The binder covers a patch of strands and adjoining loops on an AraC family ligand binding domain-containing protein from a Candidatus Bathyarchaeota archaeon. Nonpolar side chains lie across this surface, with charged ones around them, and the binder, a 69-residue helical miniprotein, rests its first and third helices there. Nothing here comes from a binding experiment: every structure and every effect is a prediction.

Target sequence: MSAKDTEKIGCWEAHLGSHLKVIASGERMTLIQSVIRSGSKIPPQSHPHEQITFCLQGEAIFRIGRETFQIKKGYSLIIPPNIMHSGMAIGNQEYLSVEAFSTPRQDLLRGEFKPTGSR

Starting binder: MEKEISRSFLSEILDLLESISDIPEGQPFSDEQLEKYKRVMAKLSKIEDSVELARRIKKLLEKFLKRNQ

Computed backbone of the complex, before any changes:
């Protein structure tokens, strides 16, 4: 059991201009924070975990499977397991979201995250 | 509230943005990328008075063009 100040949690660059940090992880879920500079990509990726994203600041265009969505502050989205998703931050402010995953993102906890955009 | 950009146009915009964001700074757009840029900019200009997001997308696209001159 713990409570932590997320401002004191370090982040790493997942892609140029795109940073994330694991702000909490328990037995069944991982929560991350993503910060993406306007004009930077949300790298193409997929993962077996279901993802729910909630946008706290800024704007982005996401492609999820074959569908494309505008996301801004107060919007949520659900990314089903194994569905390819990508996007771009597009607003006047950097894009900020929290992202919940079920089951835990062990790859992120181990620092093994790699975008799948090489294809 | 504010009118929205259609999902098909959002997809076209994202395709262009992803394409040009990969160009190293200082390298110009290809002819195909420039044609897409002009088409997307024209469509955005037609709706920017009623779609505020269109103005922000235009500014971002202009920034890329300037970076890639």
């Amino acid at each position: 059991m713990s409570a932590k100040d997320t401002e004191k949690i370090g982040c790493w660059e997942a892609h140029l201009g795109s940073h994330l940090k694991v702000i909490a992880s328990g037995e069944r879920m991982t929560l991350i924070q993503s910060v993406i500079r306007s004009g930077s990509k949300i790298p193409p990726q997929s993962h077996p975990h279901e993802q729910i994203t909630f946008c706290l600041q800024g704007e982005a265009i996401f492609r999820i499977g074959r569908e494309t969505f505008q996301i801004k502050k107060g919007y949520s989205l659900i990314i089903p397991p194994n569905i390819m998703h990508s996007g771009m931050a597009i607003g006047n402010q950097e894009y900020l979201s929290v992202e919940a995953f079920s089951t835990p993102r062990q790859d992120l906890l181990r620092g093994e995250f790699k975008p799948t955009g090489s294809r | 509230m504010e009118k929205e950009i259609s999902r098909s146009f959002l997809s076209e915009i994202l395709d262009l943005l992803e394409s040009i964001s990969d160009i190293p700074e200082g390298q110009p757009f290809s002819d195909e990328q420039l044609e897409k840029y002009k088409r997307v900019m024209a469509k955005l200009s037609k709706i920017e008075d009623s779609v505020e997001l269109a103005r922000r997308i235009k500014k971002l696209l202009e920034k890329f063009l300037k970076r890639n001159q």

On the first helix, Leu10, Leu14 and Leu17 cover the target's Ile61, Phe69 and Met88. Salt bridges run from the binder's Arg7 to the target's Glu67, from Asp15 and Glu18 to its Arg63, and from Asp22 to its Lys41. The third helix lies over the target's Ile90 and Gly39. Every mutation is in the binder, and each mutant is built on the running best and compared with it.

Methionine in place of Leu60 is predicted to be harmless, though no improvement. The leucine lies against the target's Gly39 and Ile90, and methionine keeps only Ile90, while the binder's Arg56 picks up the target's Gly91. Another sizeable nonpolar side chain seems to serve equally well, and the starting design remains the running best.

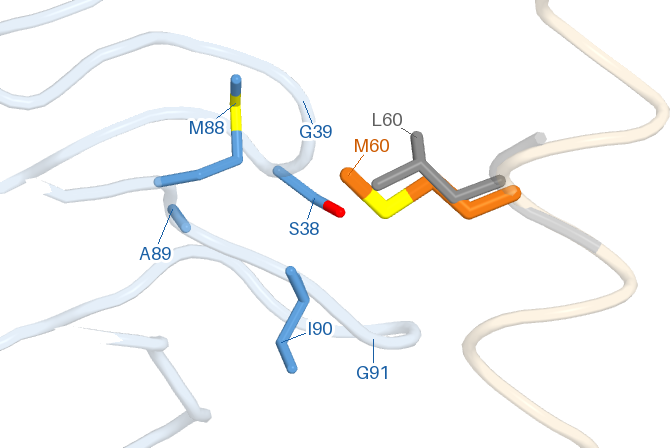
Methionine in place of Leu60 near the target's Gly39 and Ile90, with the old side chain gray, the new one orange and target residues blue. Each close-up shows one of several predicted models, with close polar atoms joined by dashes; the discussion ignores those that don't recur across predictions.

Methionine in place of Asp15, isoleucine in place of Leu17 and arginine in place of Phe64 are together predicted to be very harmful. The original residues meet the target's Arg63, Met88 and Gly39, respectively. The mutant has no reliable placement, so its contacts are unknown, but methionine cannot replace a salt bridge, and arginine brings charge to a nonpolar contact.

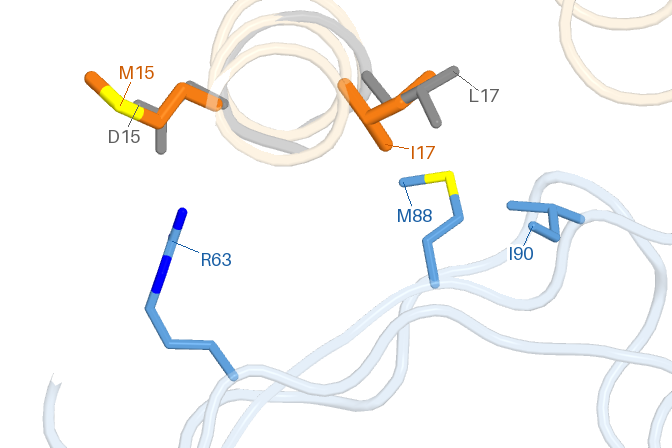
Isoleucine in place of Leu17 and methionine in place of Asp15, overlaid on the earlier pose beside the target's Arg63, Met88 and Ile90.

A mutant with glutamate in place of Leu14, glutamine in place of Asp22 and serine in place of Leu60 is also predicted to be very harmful. Its position on the target is uncertain. Burying a carboxylate where Leu14 meets the target's Ile61 would probably be costly, but the charge facing its Lys41 and the leucine covering its Ile90 disappear too.

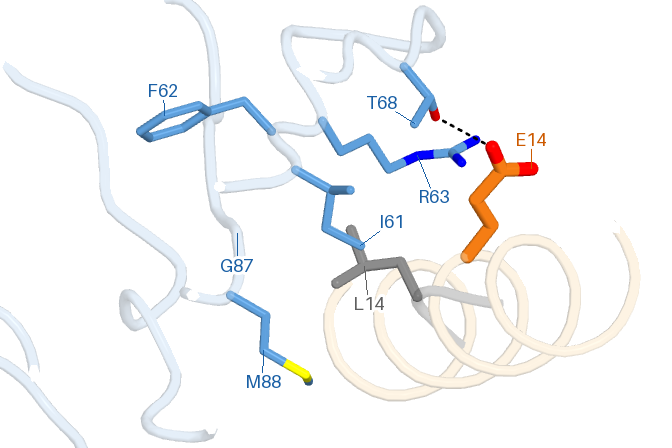
Glutamate in place of Leu14, near the target's Ile61, Arg63 and Gly87.

Pairing aspartate in place of Ser11 with histidine in place of Leu60 is predicted to be harmful. Ser11 hydrogen-bonds to the target's Arg63, and Leu60 supplies a nonpolar contact. Histidine may be too polar beside the target's Ile90, although without a dependable model of the complex neither mutation can be singled out.

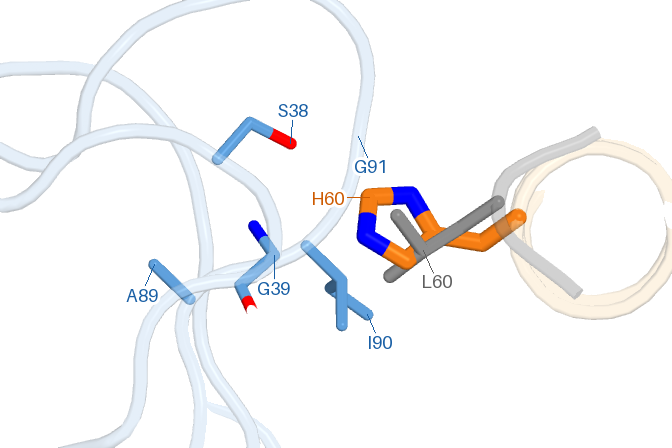
Histidine in place of Leu60, by the target's Gly39 and Ile90.

On its own, alanine in place of Leu60 is predicted to be harmful. It makes no lasting contact with the target, and a new contact between the binder's Arg56 and the target's Gly91 does not compensate. Set beside the methionine result, this suggests that position 60 needs enough bulk to reach the target's Ile90.

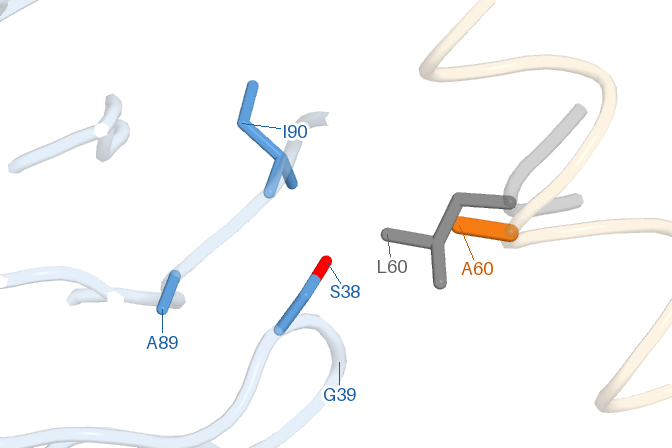
Alanine in place of Leu60, facing the target's Gly39 and Ile90.

Phenylalanine in place of Leu14, glutamate in place of Asp15 and glycine in place of Asp22 make a combination predicted to be harmful. No trustworthy arrangement emerges. The ring may crowd the space by the target's Ile61 and Gly87, the longer acid may meet its Arg63 differently, and glycine offers its Lys41 no charge.

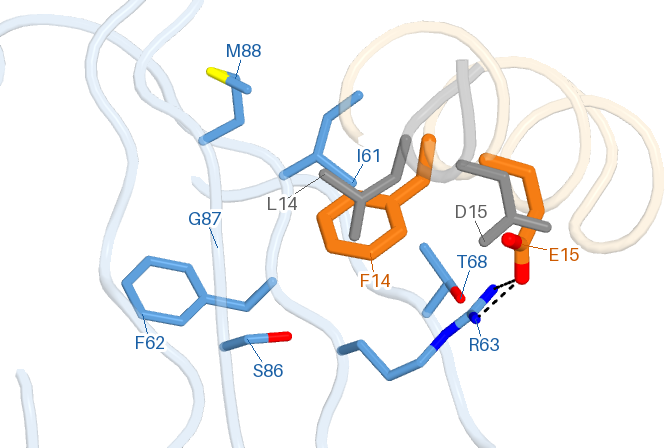
Phenylalanine in place of Leu14 and glutamate in place of Asp15, with the target's Ile61, Arg63 and Met88.

Alanine in place of Leu10, methionine in place of Leu14 and glycine in place of Phe64 are predicted to be severely harmful as a set. Leu10 spans the target's Ile61, Thr68, Phe69 and Gln70, far more than alanine could cover, and glycine removes the ring over its Gly39. Lost nonpolar surface plausibly explains why the binder no longer settles convincingly.

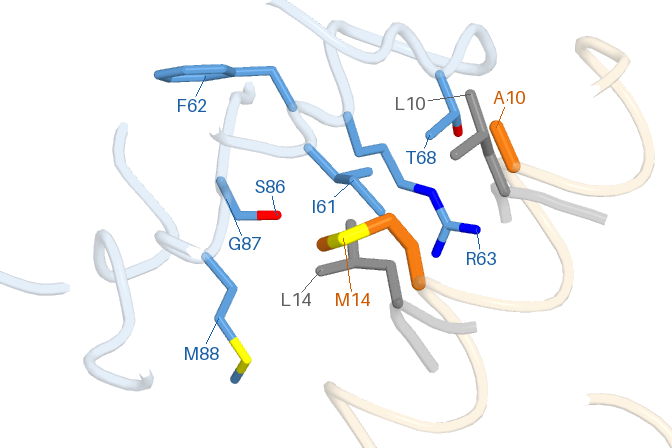
Methionine in place of Leu14 and alanine in place of Leu10, near the target's Ile61, Arg63 and Thr68.

With proline in place of Glu18, isoleucine in place of Leu53 and tyrosine in place of Phe64, the change is predicted to be very harmful. Glu18 bonds to the target's Arg63 and Ser86, Leu53 touches its Gln70 and Ile90, and Phe64 its Gly39. The new contacts cannot be read with confidence. Proline is the natural suspect, since it tends to break helices, but it is not tested alone.

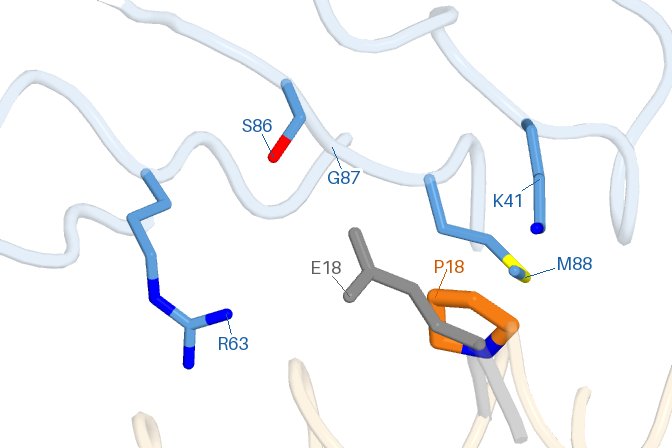
Proline in place of Glu18, superimposed on the earlier pose near the target's Lys41, Arg63 and Ser86.

Aspartate in place of Ser11, now with isoleucine in place of Leu14, is predicted to be harmful. Aspartate keeps the backbone hydrogen bond to the target's Arg63, forms a salt bridge with it and hydrogen-bonds to its Thr68. Isoleucine retains the target's Ile61 and Gly87 while trading Arg63 for Met88. These contacts look reasonable and do not explain the setback.

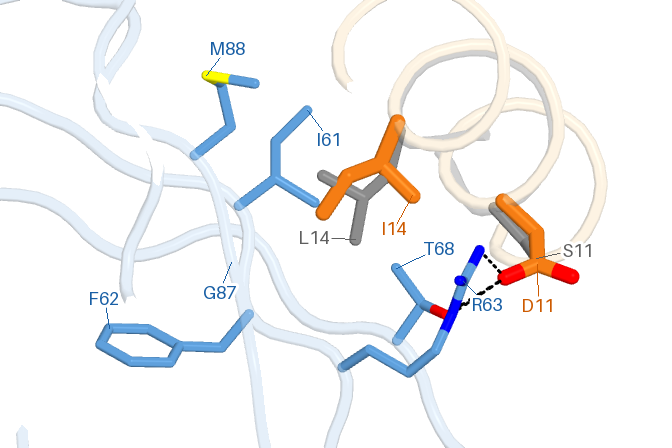
Isoleucine in place of Leu14 and aspartate in place of Ser11, beside the target's Ile61, Arg63 and Thr68.

Arginine in place of Ser11, glutamate in place of Asp15 and alanine in place of Phe64 are jointly predicted to be harmful. Ser11 and Asp15 both engage the target's Arg63, which an incoming arginine might repel, and alanine gives up the ring at its Gly39. The placement is too doubtful to check either idea.

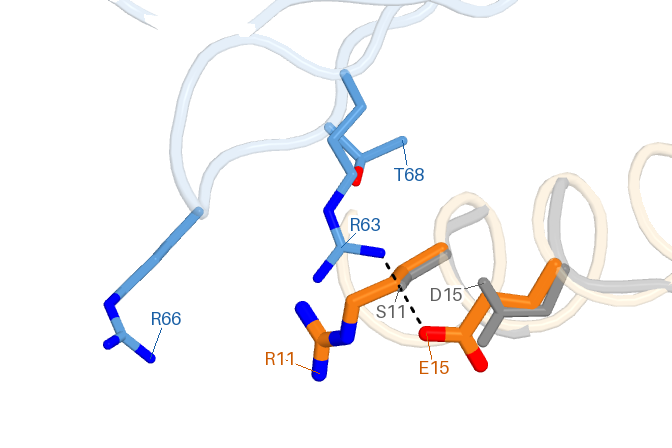
Arginine in place of Ser11 and glutamate in place of Asp15, near the target's Arg63, Arg66 and Thr68.

Serine in place of Arg7 is predicted to be harmless, leaving matters about level. The salt bridge to the target's Glu67 and the contact with its Phe69 give way to a hydrogen bond with the backbone of its Thr68. The binder's Arg56 also loses touch with the target's Asn92. The Glu67 bridge appears dispensable, but the running best is unchanged.

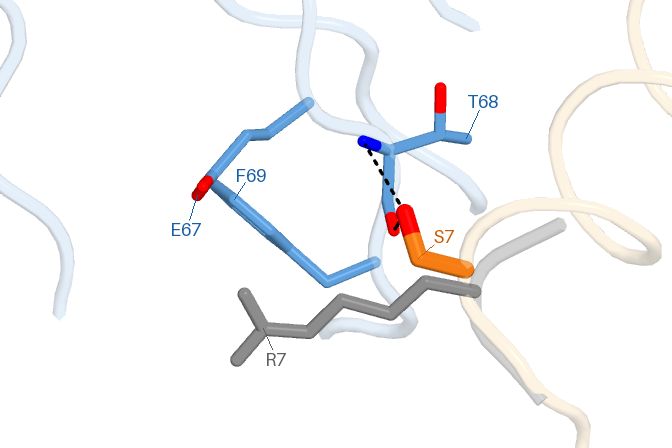
Serine in place of Arg7, alongside the target's Glu67, Thr68 and Phe69.

Lysine in place of Arg56 is predicted to be helpful. It preserves the salt bridge with the target's Glu59 and the contact with its Asn92, and now also lies against Glu59, as does the binder's Leu53. A snugger fit around that glutamate may account for the gain in this setting, and the mutant becomes the running best.

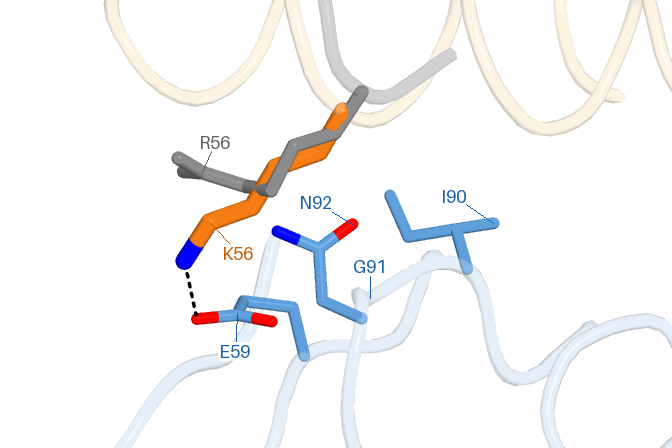
Lysine in place of Arg56, with the target's Glu59 and Asn92.

Serine in place of Arg7, isoleucine in place of Glu18 and arginine in place of Lys59 are predicted to be helpful together. Serine again finds the backbone of the target's Thr68. Isoleucine gives up the salt bridge to the target's Arg63 and only grazes its Lys41 and Met88. Arginine hydrogen-bonds to the target's Asn92, which lysine merely brushed. Since serine alone was neutral, the other two are likelier contributors, and all three are carried forward.

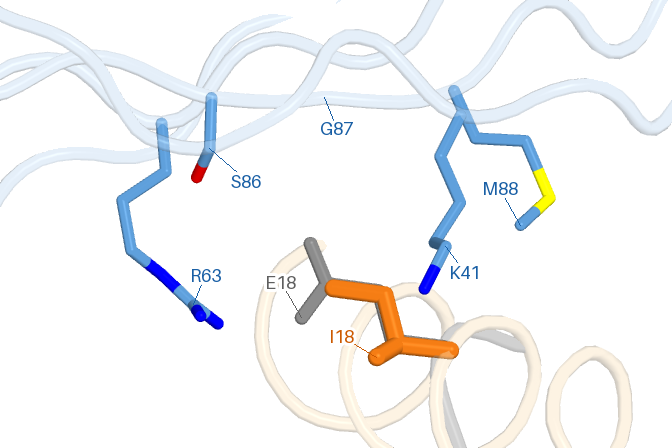
Isoleucine in place of Glu18, near the target's Lys41, Arg63 and Met88.

Phenylalanine in place of Tyr37, arginine in place of Lys56 and tyrosine in place of Leu61 form a mutant predicted to be helpful. The restored arginine keeps the bridge to the target's Glu59 and extends over its Ile90 and Gly91. Meanwhile the binder's Leu10 loses the target's Ile61, and Leu53 loses its Glu59 and Ile90. Binder positions 37 and 61 make no consistent target contact before or after, so they may act through the binder's own fold. All three join the running best, so lysine is not required at position 56.

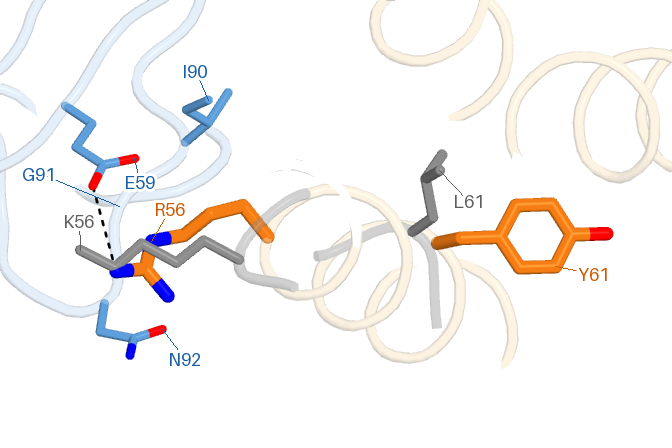
Arginine in place of Lys56 and tyrosine in place of Leu61, with the target's Glu59, Ile90 and Gly91.

Combining phenylalanine in place of Ser21, threonine in place of Leu53 and threonine in place of Phe64 is predicted to be strongly harmful. Ser21 just skims the target's Lys41 and Met88, where a ring may not fit, and the threonines shrink the side chains facing its Gln70 and Gly39. How this mutant would dock is unresolved.

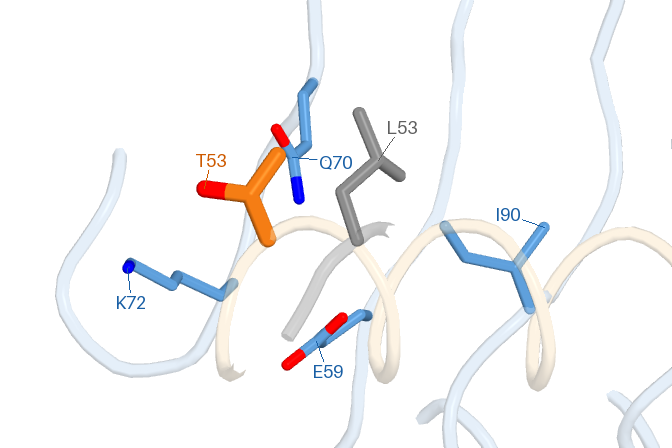
Threonine in place of Leu53, laid onto the earlier pose by the target's Glu59, Gln70 and Ile90.

Tyrosine in place of Ile18 with asparagine in place of Phe64 is predicted to be harmful. Like isoleucine, tyrosine rests on the target's Lys41, and it adds Met88 and Gly87, hydrogen-bonding to the latter's backbone. Asparagine, however, loses the target's Gly39. That loss may outweigh the additions, though the tyrosine could carry a cost of its own.

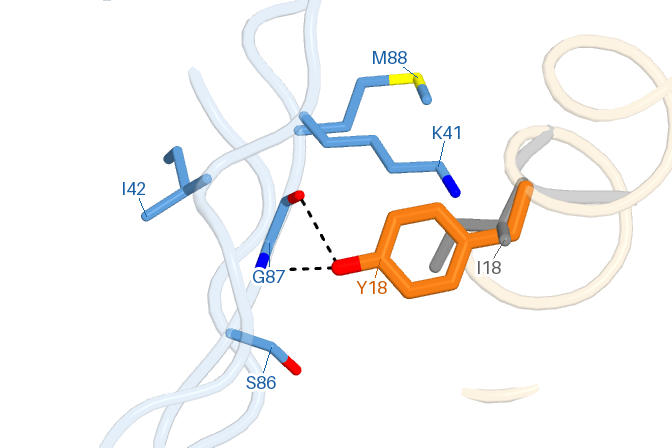
Tyrosine in place of Ile18, near the target's Lys41, Gly87 and Met88.

Isoleucine in place of Leu60 is predicted to be harmless, with no real gain. It touches the target's Ile90 as leucine does, and the binder's Arg59 adds a hydrogen bond to the backbone of the target's Gly91. Nonpolar bulk seems to matter more here than exact shape. Leucine stays.

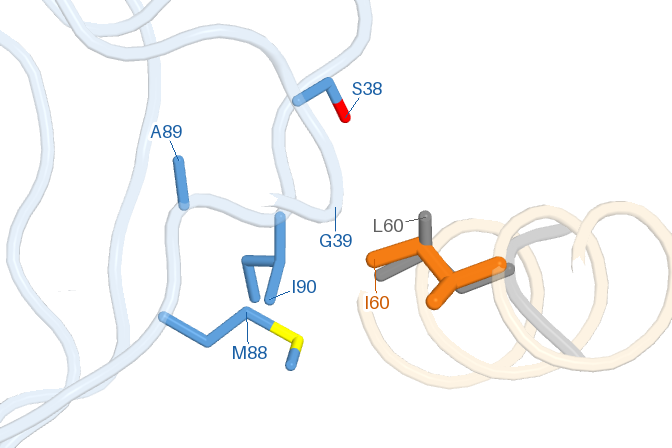
Isoleucine in place of Leu60, with the target's Gly39, Met88 and Ile90.

Proline in place of Leu14, threonine in place of Leu53 and valine in place of Arg56 are predicted to be very harmful in combination. Proline replaces a central contact with the target's Ile61 and probably distorts the first helix. Threonine offers less to the target's Gln70, and valine cannot pair with its Glu59. The modelled complex is too uncertain to apportion the damage.

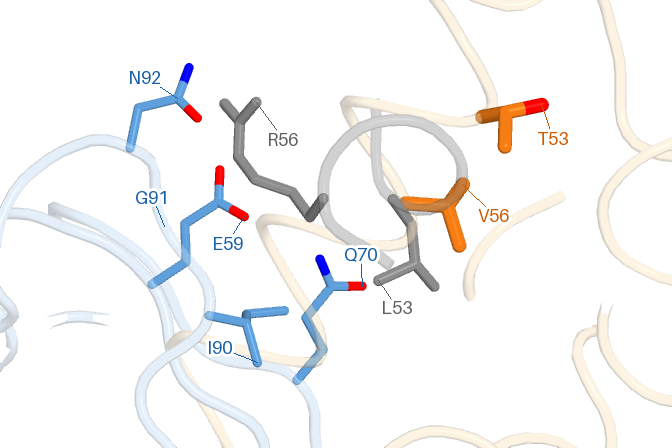
Valine in place of Arg56 and threonine in place of Leu53, overlaid on the earlier pose near the target's Glu59, Gln70 and Ile90.

Proline in place of Ile5 and phenylalanine in place of Leu16 are predicted to be helpful as a pair. Ile5, in the loop before the first helix, hardly reaches the target's Gln70, and neither new residue holds a target contact. Yet the binder's Ile13 now meets the target's Ile61, and Leu14 gains its Met88, hinting at an indirect reseating of the helix. Both mutations are kept.

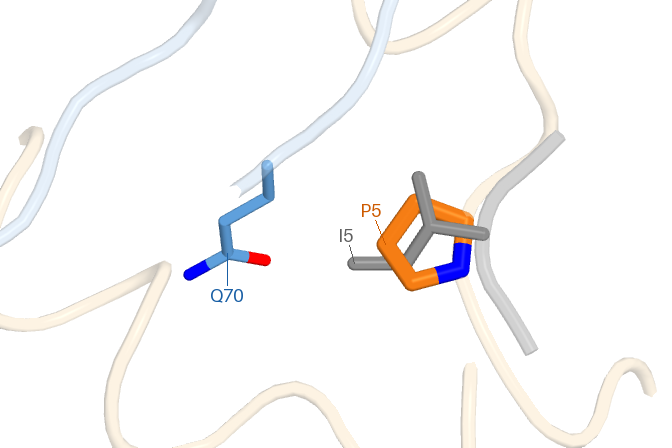
Proline in place of Ile5, near the target's Gln70.

That mutant is the overall best, predicted to be far better than the start and modelled with a confident interface. It differs by Pro5, Ser7, Phe16, Ile18, Phe37, Arg59 and Tyr61.

Final binder: MEKEPSSSFLSEILDFLISISDIPEGQPFSDEQLEKFKRVMAKLSKIEDSVELARRIKRLYEKFLKRNQ

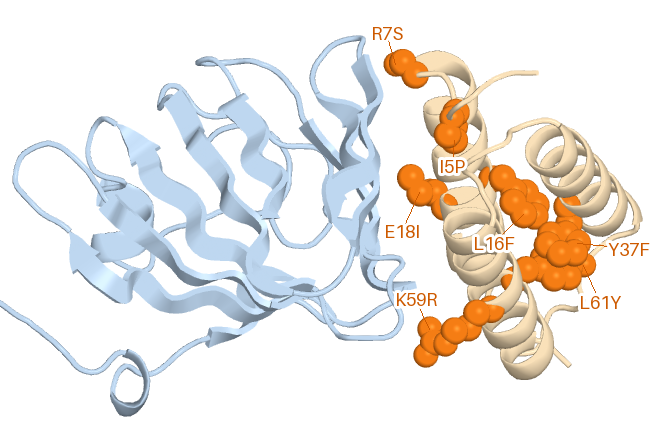
The whole final complex, with the target pale blue, the binder pale orange and side chains that differ from the start as orange spheres.

For this target, the predictions favor a nonpolar stripe on the first helix: leucines at binder positions 10, 14 and 17, with Ile13, covering the target's Ile61, Thr68 to Gln70, Gly87 and Met88. Around it, they favor keeping Ser11 and Asp15 for the target's Arg63 and Asp22 for its Lys41, although these residues and the leucines were only ever changed alongside others. Serine suffices at position 7, and position 18 need not be acidic.

On the third helix, they favor lysine or arginine at position 56 for the target's Glu59, and leucine, isoleucine or methionine at position 60 for its Ile90. The best design also retains Leu53, holds Phe64 over the target's Gly39, and hydrogen-bonds through Arg59 to the target's Ser38 and Asn92 and through Lys63 to the backbone of that same serine. The clearest thing to avoid is cutting position 60 down to alanine. On the weaker evidence of combined mutations, the predictions also disfavor proline within the first helix, charge at position 14 and any replacement tried for Phe64.